# A nanobody against a tail and two helices

How does a protein grip a surface that is part loop, part helix? A loop offers exposed backbone but costs entropy to pin down, while helices offer mostly side chains, here a mixture of greasy and acidic ones. That was the problem posed by the N-terminal tail and two helices of a putative cyanobacterial pterin-4-alpha-carbinolamine dehydratase.

The target: MATPAPLSKEELNVALSQISDWSIKDGKLHRQFQFASFVEAFGFMSSVALVAEAAGHHPEWFNVYNRVTIDLTTHDAGGITSKDIELASKVDKLAK

The starting nanobody: EVQLVESGGGLVQAGGSLRLSCVASGITISDNSMAWYRQPPGNERDWVATIFGDLILYADSVKGRFTVSRDNAKNTLYLQMNSLEPEDTATYYCWDRDNKIWGQGTLVTVSS

Predicted starting complex, target first:
Amino acid sequence: MATPAPLSKEELNVALSQISDWSIKDGKLHRQFQFASFVEAFGFMSSVALVAEAAGHHPEWFNVYNRVTIDLTTHDAGGITSKDIELASKVDKLAK
Amino acid sequence: EVQLVESGGGLVQAGGSLRLSCVASGITISDNSMAWYRQPPGNERDWVATIFGDLILYADSVKGRFTVSRDNAKNTLYLQMNSLEPEDTATYYCWDRDNKIWGQGTLVTVSS
Repeated sequence: MATPAPLSKEELNVALSQISDWSIKDGKLHRQFQFASFVEAFGFMSSVALVAEAAGHHPEWFNVYNRVTIDLTTHDAGGITSKDIELASKVDKLAK
Repeated sequence: EVQLVESGGGLVQAGGSLRLSCVASGITISDNSMAWYRQPPGNERDWVATIFGDLILYADSVKGRFTVSRDNAKNTLYLQMNSLEPEDTATYYCWDRDNKIWGQGTLVTVSS
């Protein structure tokens, strides 16, 4: 199984314009989400877990009460790949 | 063995359209991150577009004029190029990001 090449700086800049609520933090895609309640935050995390498992690509994430912080990277590639961007887009749809 | 074969290049006048094809073997293009690059005469290769799943990215210089798509039944990646300008003159390459394999390229010449 081949490990994809990381996105170039140009590709990443264009990708970030499409997922504009995400930023780069410590070399990873980063976004914090806030919900009305813990139940909504946990429901969101549950949905993300299913999408991530179907994609075979999983987030680094942290939850406190109604806040969920998600970081995305492809460790084997040593950077951000197409997988990270696609998952970020799907996560955004689930947060709506 | 992974192989990518581009075709559809040629001479076209400014304002015209052209569709490039990249036929893949040894991979399933819908599973991989695929890209189009181009190399203008005497210059380095420039990124044109990337497609992976539902993710589609375009370089600013081609956004709105070029469309990438694929036909999974034919294992073929397409680049539809509209409103062509002389600055689009280049050899166009298909690239498989996952295997880091390039096609051999197809020449597009846009005359004024």

All structures and outcomes here were computed, and none was measured in an assay. Residues are numbered sequentially along each chain, not by an antibody scheme. Mutations were always in the nanobody, and each mutant was compared with its parent, the best design up to then.

## The three loops

We begin with L57K and R97W. Leu57, in CDR2, lay against target Val14 and Ala15. Arg97, in CDR3, hydrogen-bonded to the tail's backbone and formed a salt bridge with target Glu11. Under these mutations, predicted binding was far worse, and no reliable pose emerged. Putting charge on a greasy patch and removing the salt bridge were both plausible causes.

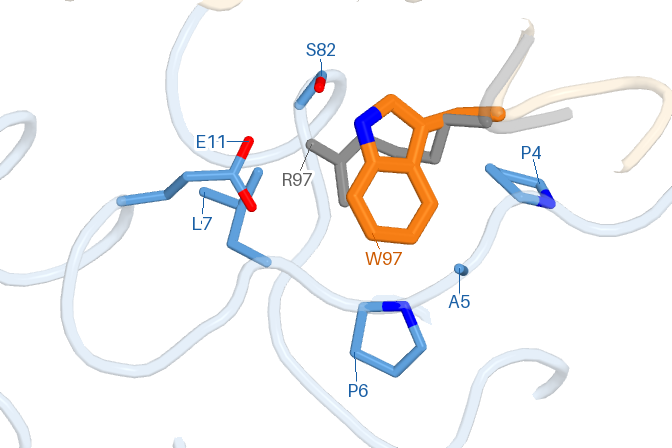
R97W overlaid on the parent's pose, with the old side chain gray, the new one orange and target residues, including Ala5 and Glu11, blue. In every panel, a dashed line is a polar contact in that particular model; the description keeps to bonds found in a majority of the models.

Next came D31N and S33D in CDR1. Asp31 had no lasting contact, while Ser33 hydrogen-bonded to target Ser82. Predicted binding improved, and this became the parent. Asp33 kept that bond and Asn31 stayed uninvolved. Elsewhere, Arg97 gained a bond to the target's Ala5 backbone, and Phe52 reached target Ile85 as Leu55 withdrew, so the benefit may have been indirect.

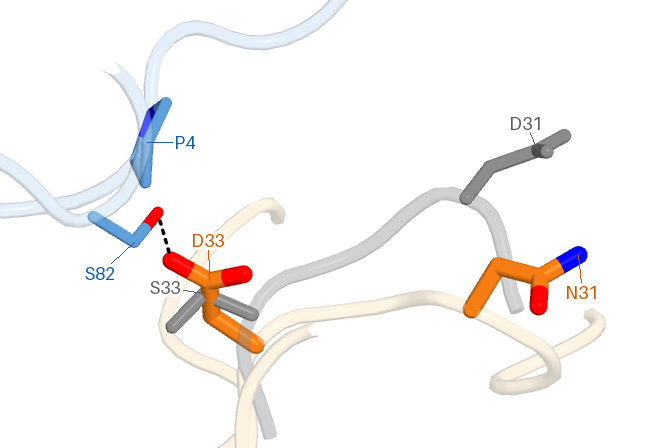
S33D and D31N, with target Pro4 and Ser82.

F52G and G53N altered CDR2, where Phe52 covered target Ser82, Ile85 and Glu86, and the Gly53 backbone bonded to Glu86. As far as predicted binding went, the pair was detrimental. Both new residues merely grazed Glu86, and the nanobody's Asp54 now sat against it. Lost aromatic packing and acid meeting acid probably contributed.

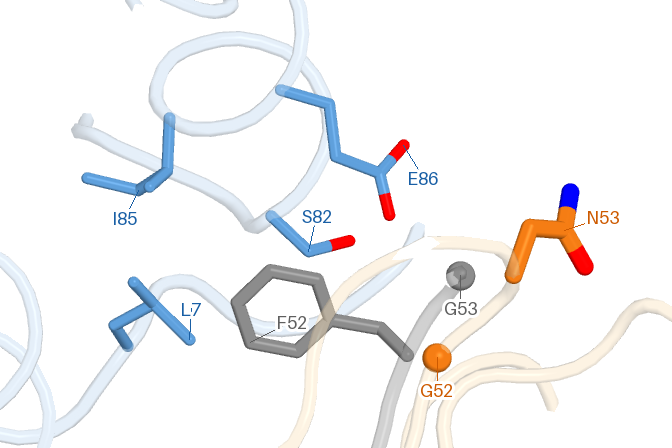
F52G and G53N, with target Ser82, Ile85 and Glu86.

## Across the helices and the tail

L55I and D98N changed two marginal residues: Leu55 brushed target Gln18 and Ile85, and Asp98 brushed the tail. For predicted binding, this was beneficial, and both were carried forward. Ile55 rested on target Glu86, while Asn98 packed against Ala2 and Pro4 and bonded to the Ala2 backbone. An amide can donate a hydrogen bond where a carboxylate cannot, which may have helped.

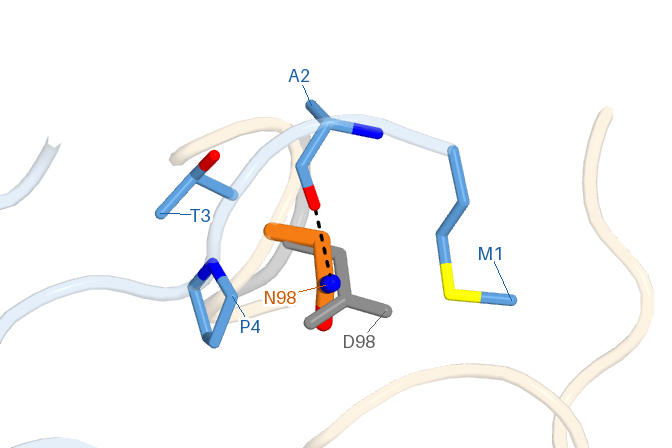
D98N, with target Met1 through Pro4.

Then came I55Y and K100N. Ile55 touched target Glu86, while Lys100 bonded to the Thr3 backbone and lay against Ala5. Versus the parent, this mutant was predicted to bind about equally well, so the parent stayed. Tyr55 reached target Gln18, Ile85 and Ser89, hydrogen-bonding to the last, but Asn100 let go and Ile56 lost its bond to Gln18. Gains and losses may have cancelled.

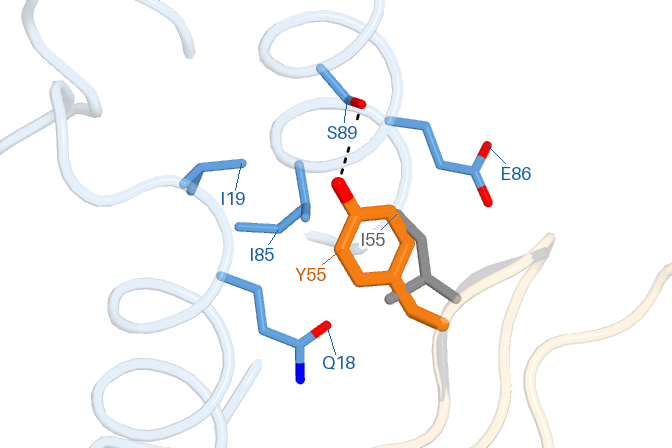
I55Y, with target Gln18, Ile85 and Ser89.

R97Y and N98D replaced two residues that held the tail's backbone, Arg97 also pairing with target Glu11. Predicted engagement of the target waned sharply. Tyr97 could hydrogen-bond to Glu11 but offered no countercharge, and neither new residue held the tail, a likely reason for the fall.

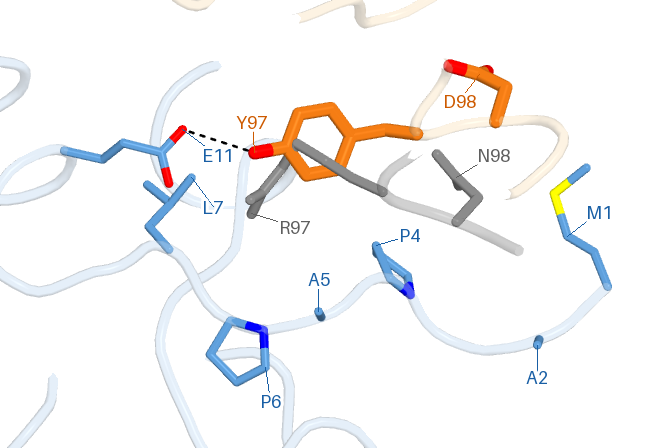
R97Y and N98D, with target Ala2, Ala5, Pro6 and Glu11.

I55V and N98L swapped the residues on target Glu86 and on Ala2 and Pro4, respectively. Under this pair, modelled binding was far worse. Val55 only skimmed Gln18. Leu98 packed along the tail without the hydrogen bond, and Arg97 lost backbone bonds too. Greasy contact apparently could not replace polar anchoring, though the smaller valine may share the blame.

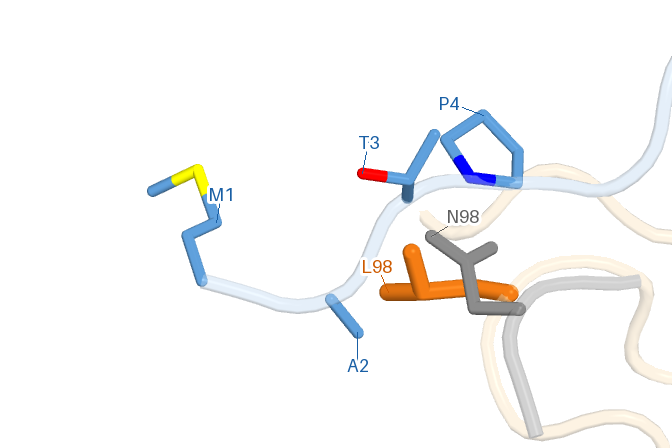
N98L, with target Ala2, Thr3 and Pro4.

## The middle of the interface

N31D, F52G and R97N came together. Asn31 hardly reached target Met1, Phe52 covered the Ser82 helix, and Arg97 linked the tail to Glu11. Predicted binding worsened greatly, leaving no dependable pose. Two well-connected side chains had been shortened at once, and either loss might have sufficed.

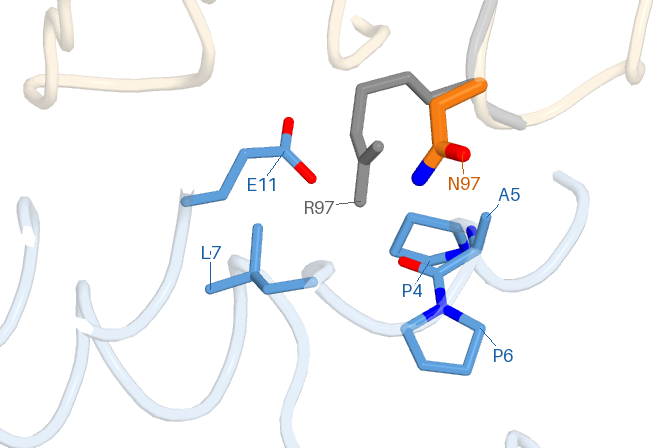
R97N overlaid on the parent's pose, with target Ala5, Pro6 and Glu11.

With L57P and R97I, the mutations fell on the leucine against target Glu11, Val14 and Ala15, and again on the bridging arginine. As far as computed binding went, they were severely detrimental, with no trustworthy pose. Isoleucine cannot form a salt bridge, and proline may have distorted CDR2.

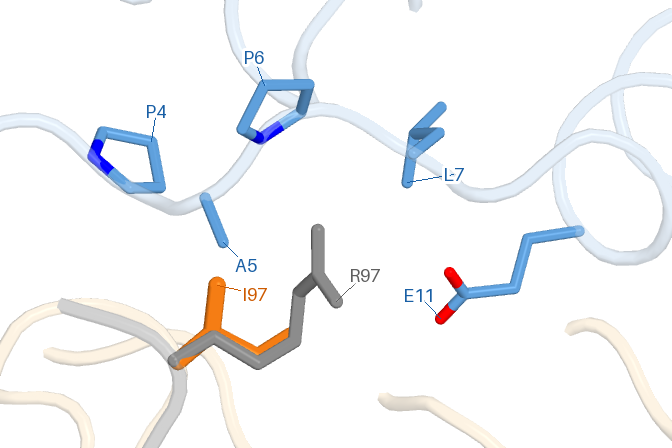
R97I overlaid on the parent's pose, with target Ala5, Pro6 and Glu11.

The next mutant carried N31Q, I55Q and L57Y. Asn31 was barely at target Met1, Ile55 sat on Glu86, and Leu57 on the Val14 patch. For predicted binding, the combination was very harmful, and the complex could not be placed with confidence. Perhaps tyrosine was too bulky for the leucine's place, but the mutations could not be separated.

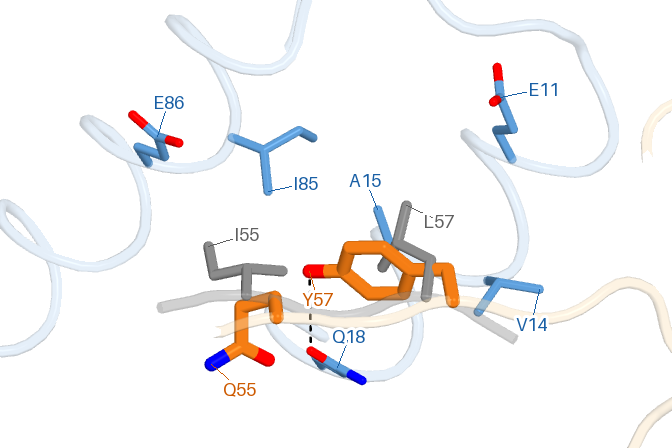
L57Y and I55Q, with target Val14, Ala15, Gln18 and Glu86.

## CDR2 and the Ser82 helix

F52Y added a hydroxyl to the ring on target Ser82, Ile85 and Glu86, while N99D altered a residue scarcely touching Ala2. Versus the parent, this was predicted to be a much weaker binder. Tyr52 lost Ile85, Asp99 made no lasting contact, and Leu57 slipped off Glu11. The hydroxyl may have displaced the ring.

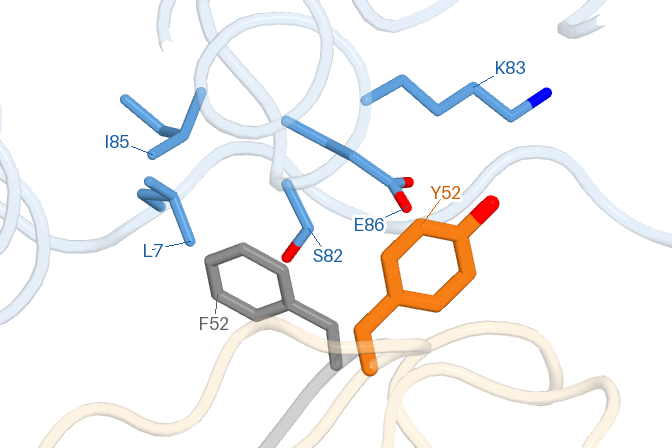
F52Y, with target Ser82, Ile85 and Glu86.

F52Y was then paired with Y58F, at a tyrosine that only brushed target Val14. Predicted engagement waned steeply. Tyr52 kept the phenylalanine's partners and Phe58 stayed marginal, but Ile55 lost Glu86 and Ile56 its bond to Gln18. These contacts hardly explained so large a drop, although two poor tyrosine mutants cast suspicion on the shared hydroxyl.

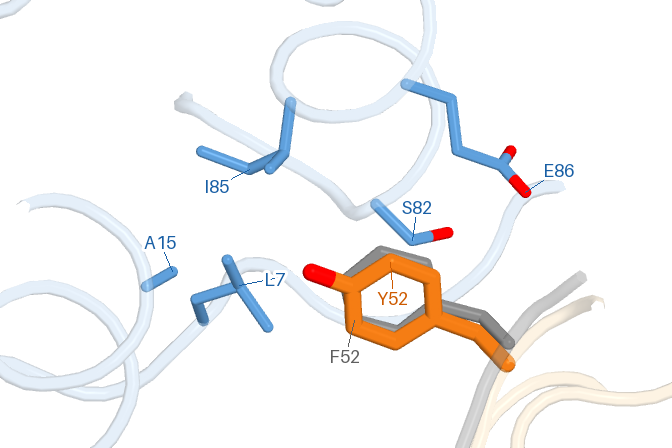
F52Y, with target Leu7, Ser82, Ile85 and Glu86.

F52K, I55A and K100R changed both residues packed against target Glu86, plus the lysine on Thr3 and Ala5. Under these mutations, expected binding was far worse, with no credible pose. Lysine might seem a natural partner for Glu86, but any attraction apparently failed to repay the lost packing.

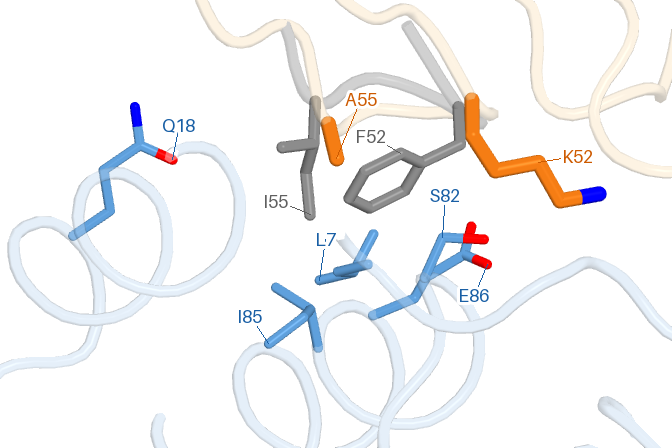
F52K and I55A, with target Ser82, Ile85 and Glu86.

## The rim

Now consider S30R, N32Y and I55F. Ser30 had no steady partner, Asn32 just reached target Met1, and Ile55 lay on Glu86. Predicted binding improved, making this the parent. Phe55 spanned both helices, touching Gln18, Ile19, Ile85, Glu86 and Ser89. Tyr32 and Asn98 packed against Met1, while Arg30 stayed free. The added packing probably outweighed Asp33's new proximity to target Glu86, though no mutation could be credited alone.

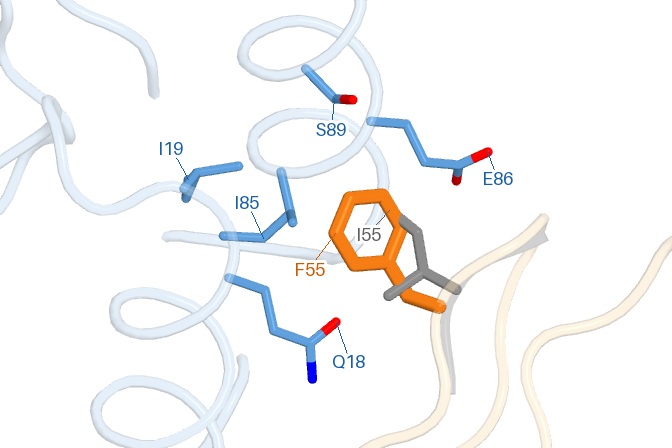
I55F, with target Gln18, Ile19, Ile85, Glu86 and Ser89.

Y32A and A59F removed the ring on target Met1 and enlarged an alanine grazing Glu10. As far as modelled binding went, this was detrimental. Phe59 packed against Glu10, but Ala32 and Asn98 both lost Met1, and Arg97 lost a bond to Ala5. The new contact seemingly did not compensate for a looser tail.

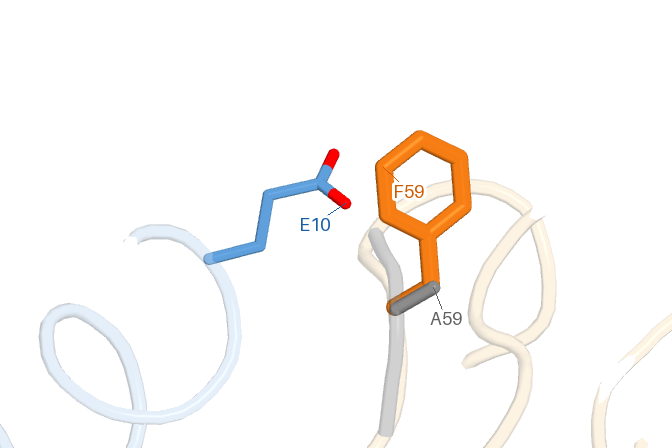
A59F, with target Glu10.

Y32N, F55L and N98D restored the starting residues in place of the tyrosine on target Met1, the ring between the helices and the amide bonded to Ala2. For predicted binding, this was very harmful. Asn32 lost contact, and Leu55 and Asp98 only skimmed the target, suggesting that the replaced residues mattered as a group.

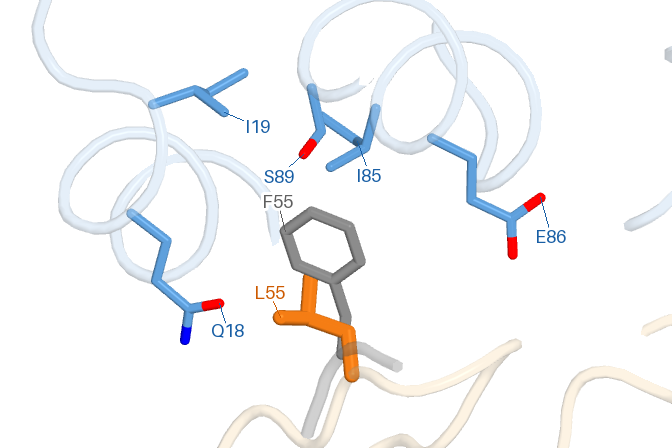
F55L, with target Gln18, Ile85 and Glu86.

## What this target wants

The best design came from the S30R, N32Y and I55F mutant. Relative to the start, it carried S30R, D31N, N32Y, S33D, L55F and D98N. It was predicted to bind far better, with a confidently modelled interface.

Its sequence: EVQLVESGGGLVQAGGSLRLSCVASGITIRNYDMAWYRQPPGNERDWVATIFGDFILYADSVKGRFTVSRDNAKNTLYLQMNSLEPEDTATYYCWDRNNKIWGQGTLVTVSS

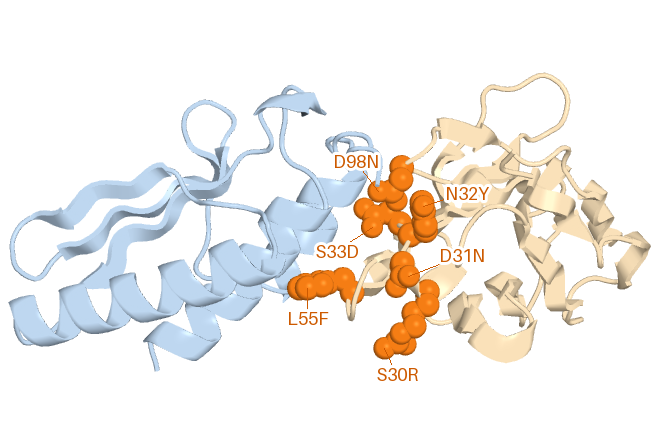
The final complex, with the target pale blue, the nanobody pale orange and side chains that differ from the start as orange spheres.

At the tail, the predictions favored hydrogen-bond donors: Arg97 to hold the backbone and pair with target Glu11, Asn98 for Ala2, and possibly Lys100 for Thr3. Tyr32 added cover for target Met1.

On the helices, they favored nonpolar side chains of the right shape: Phe52 over target Ser82 to Glu86, a large ring such as Phe55 between Ile19 and Ile85, and Leu57 on Val14 and Ala15. Asp33 supplied a hydrogen bond to target Ser82. Trp47 and Thr50 at target Glu11, and the Ile56 backbone at Gln18, also carried the interface but were never varied.

The predictions disfavored every mutant that replaced Arg97, Phe52 or Leu57, even with the modest F52Y, along with those putting aspartate or leucine at 98 or a small residue at 55. Since mutations always came in groups, these preferences remain inferences from recurring patterns.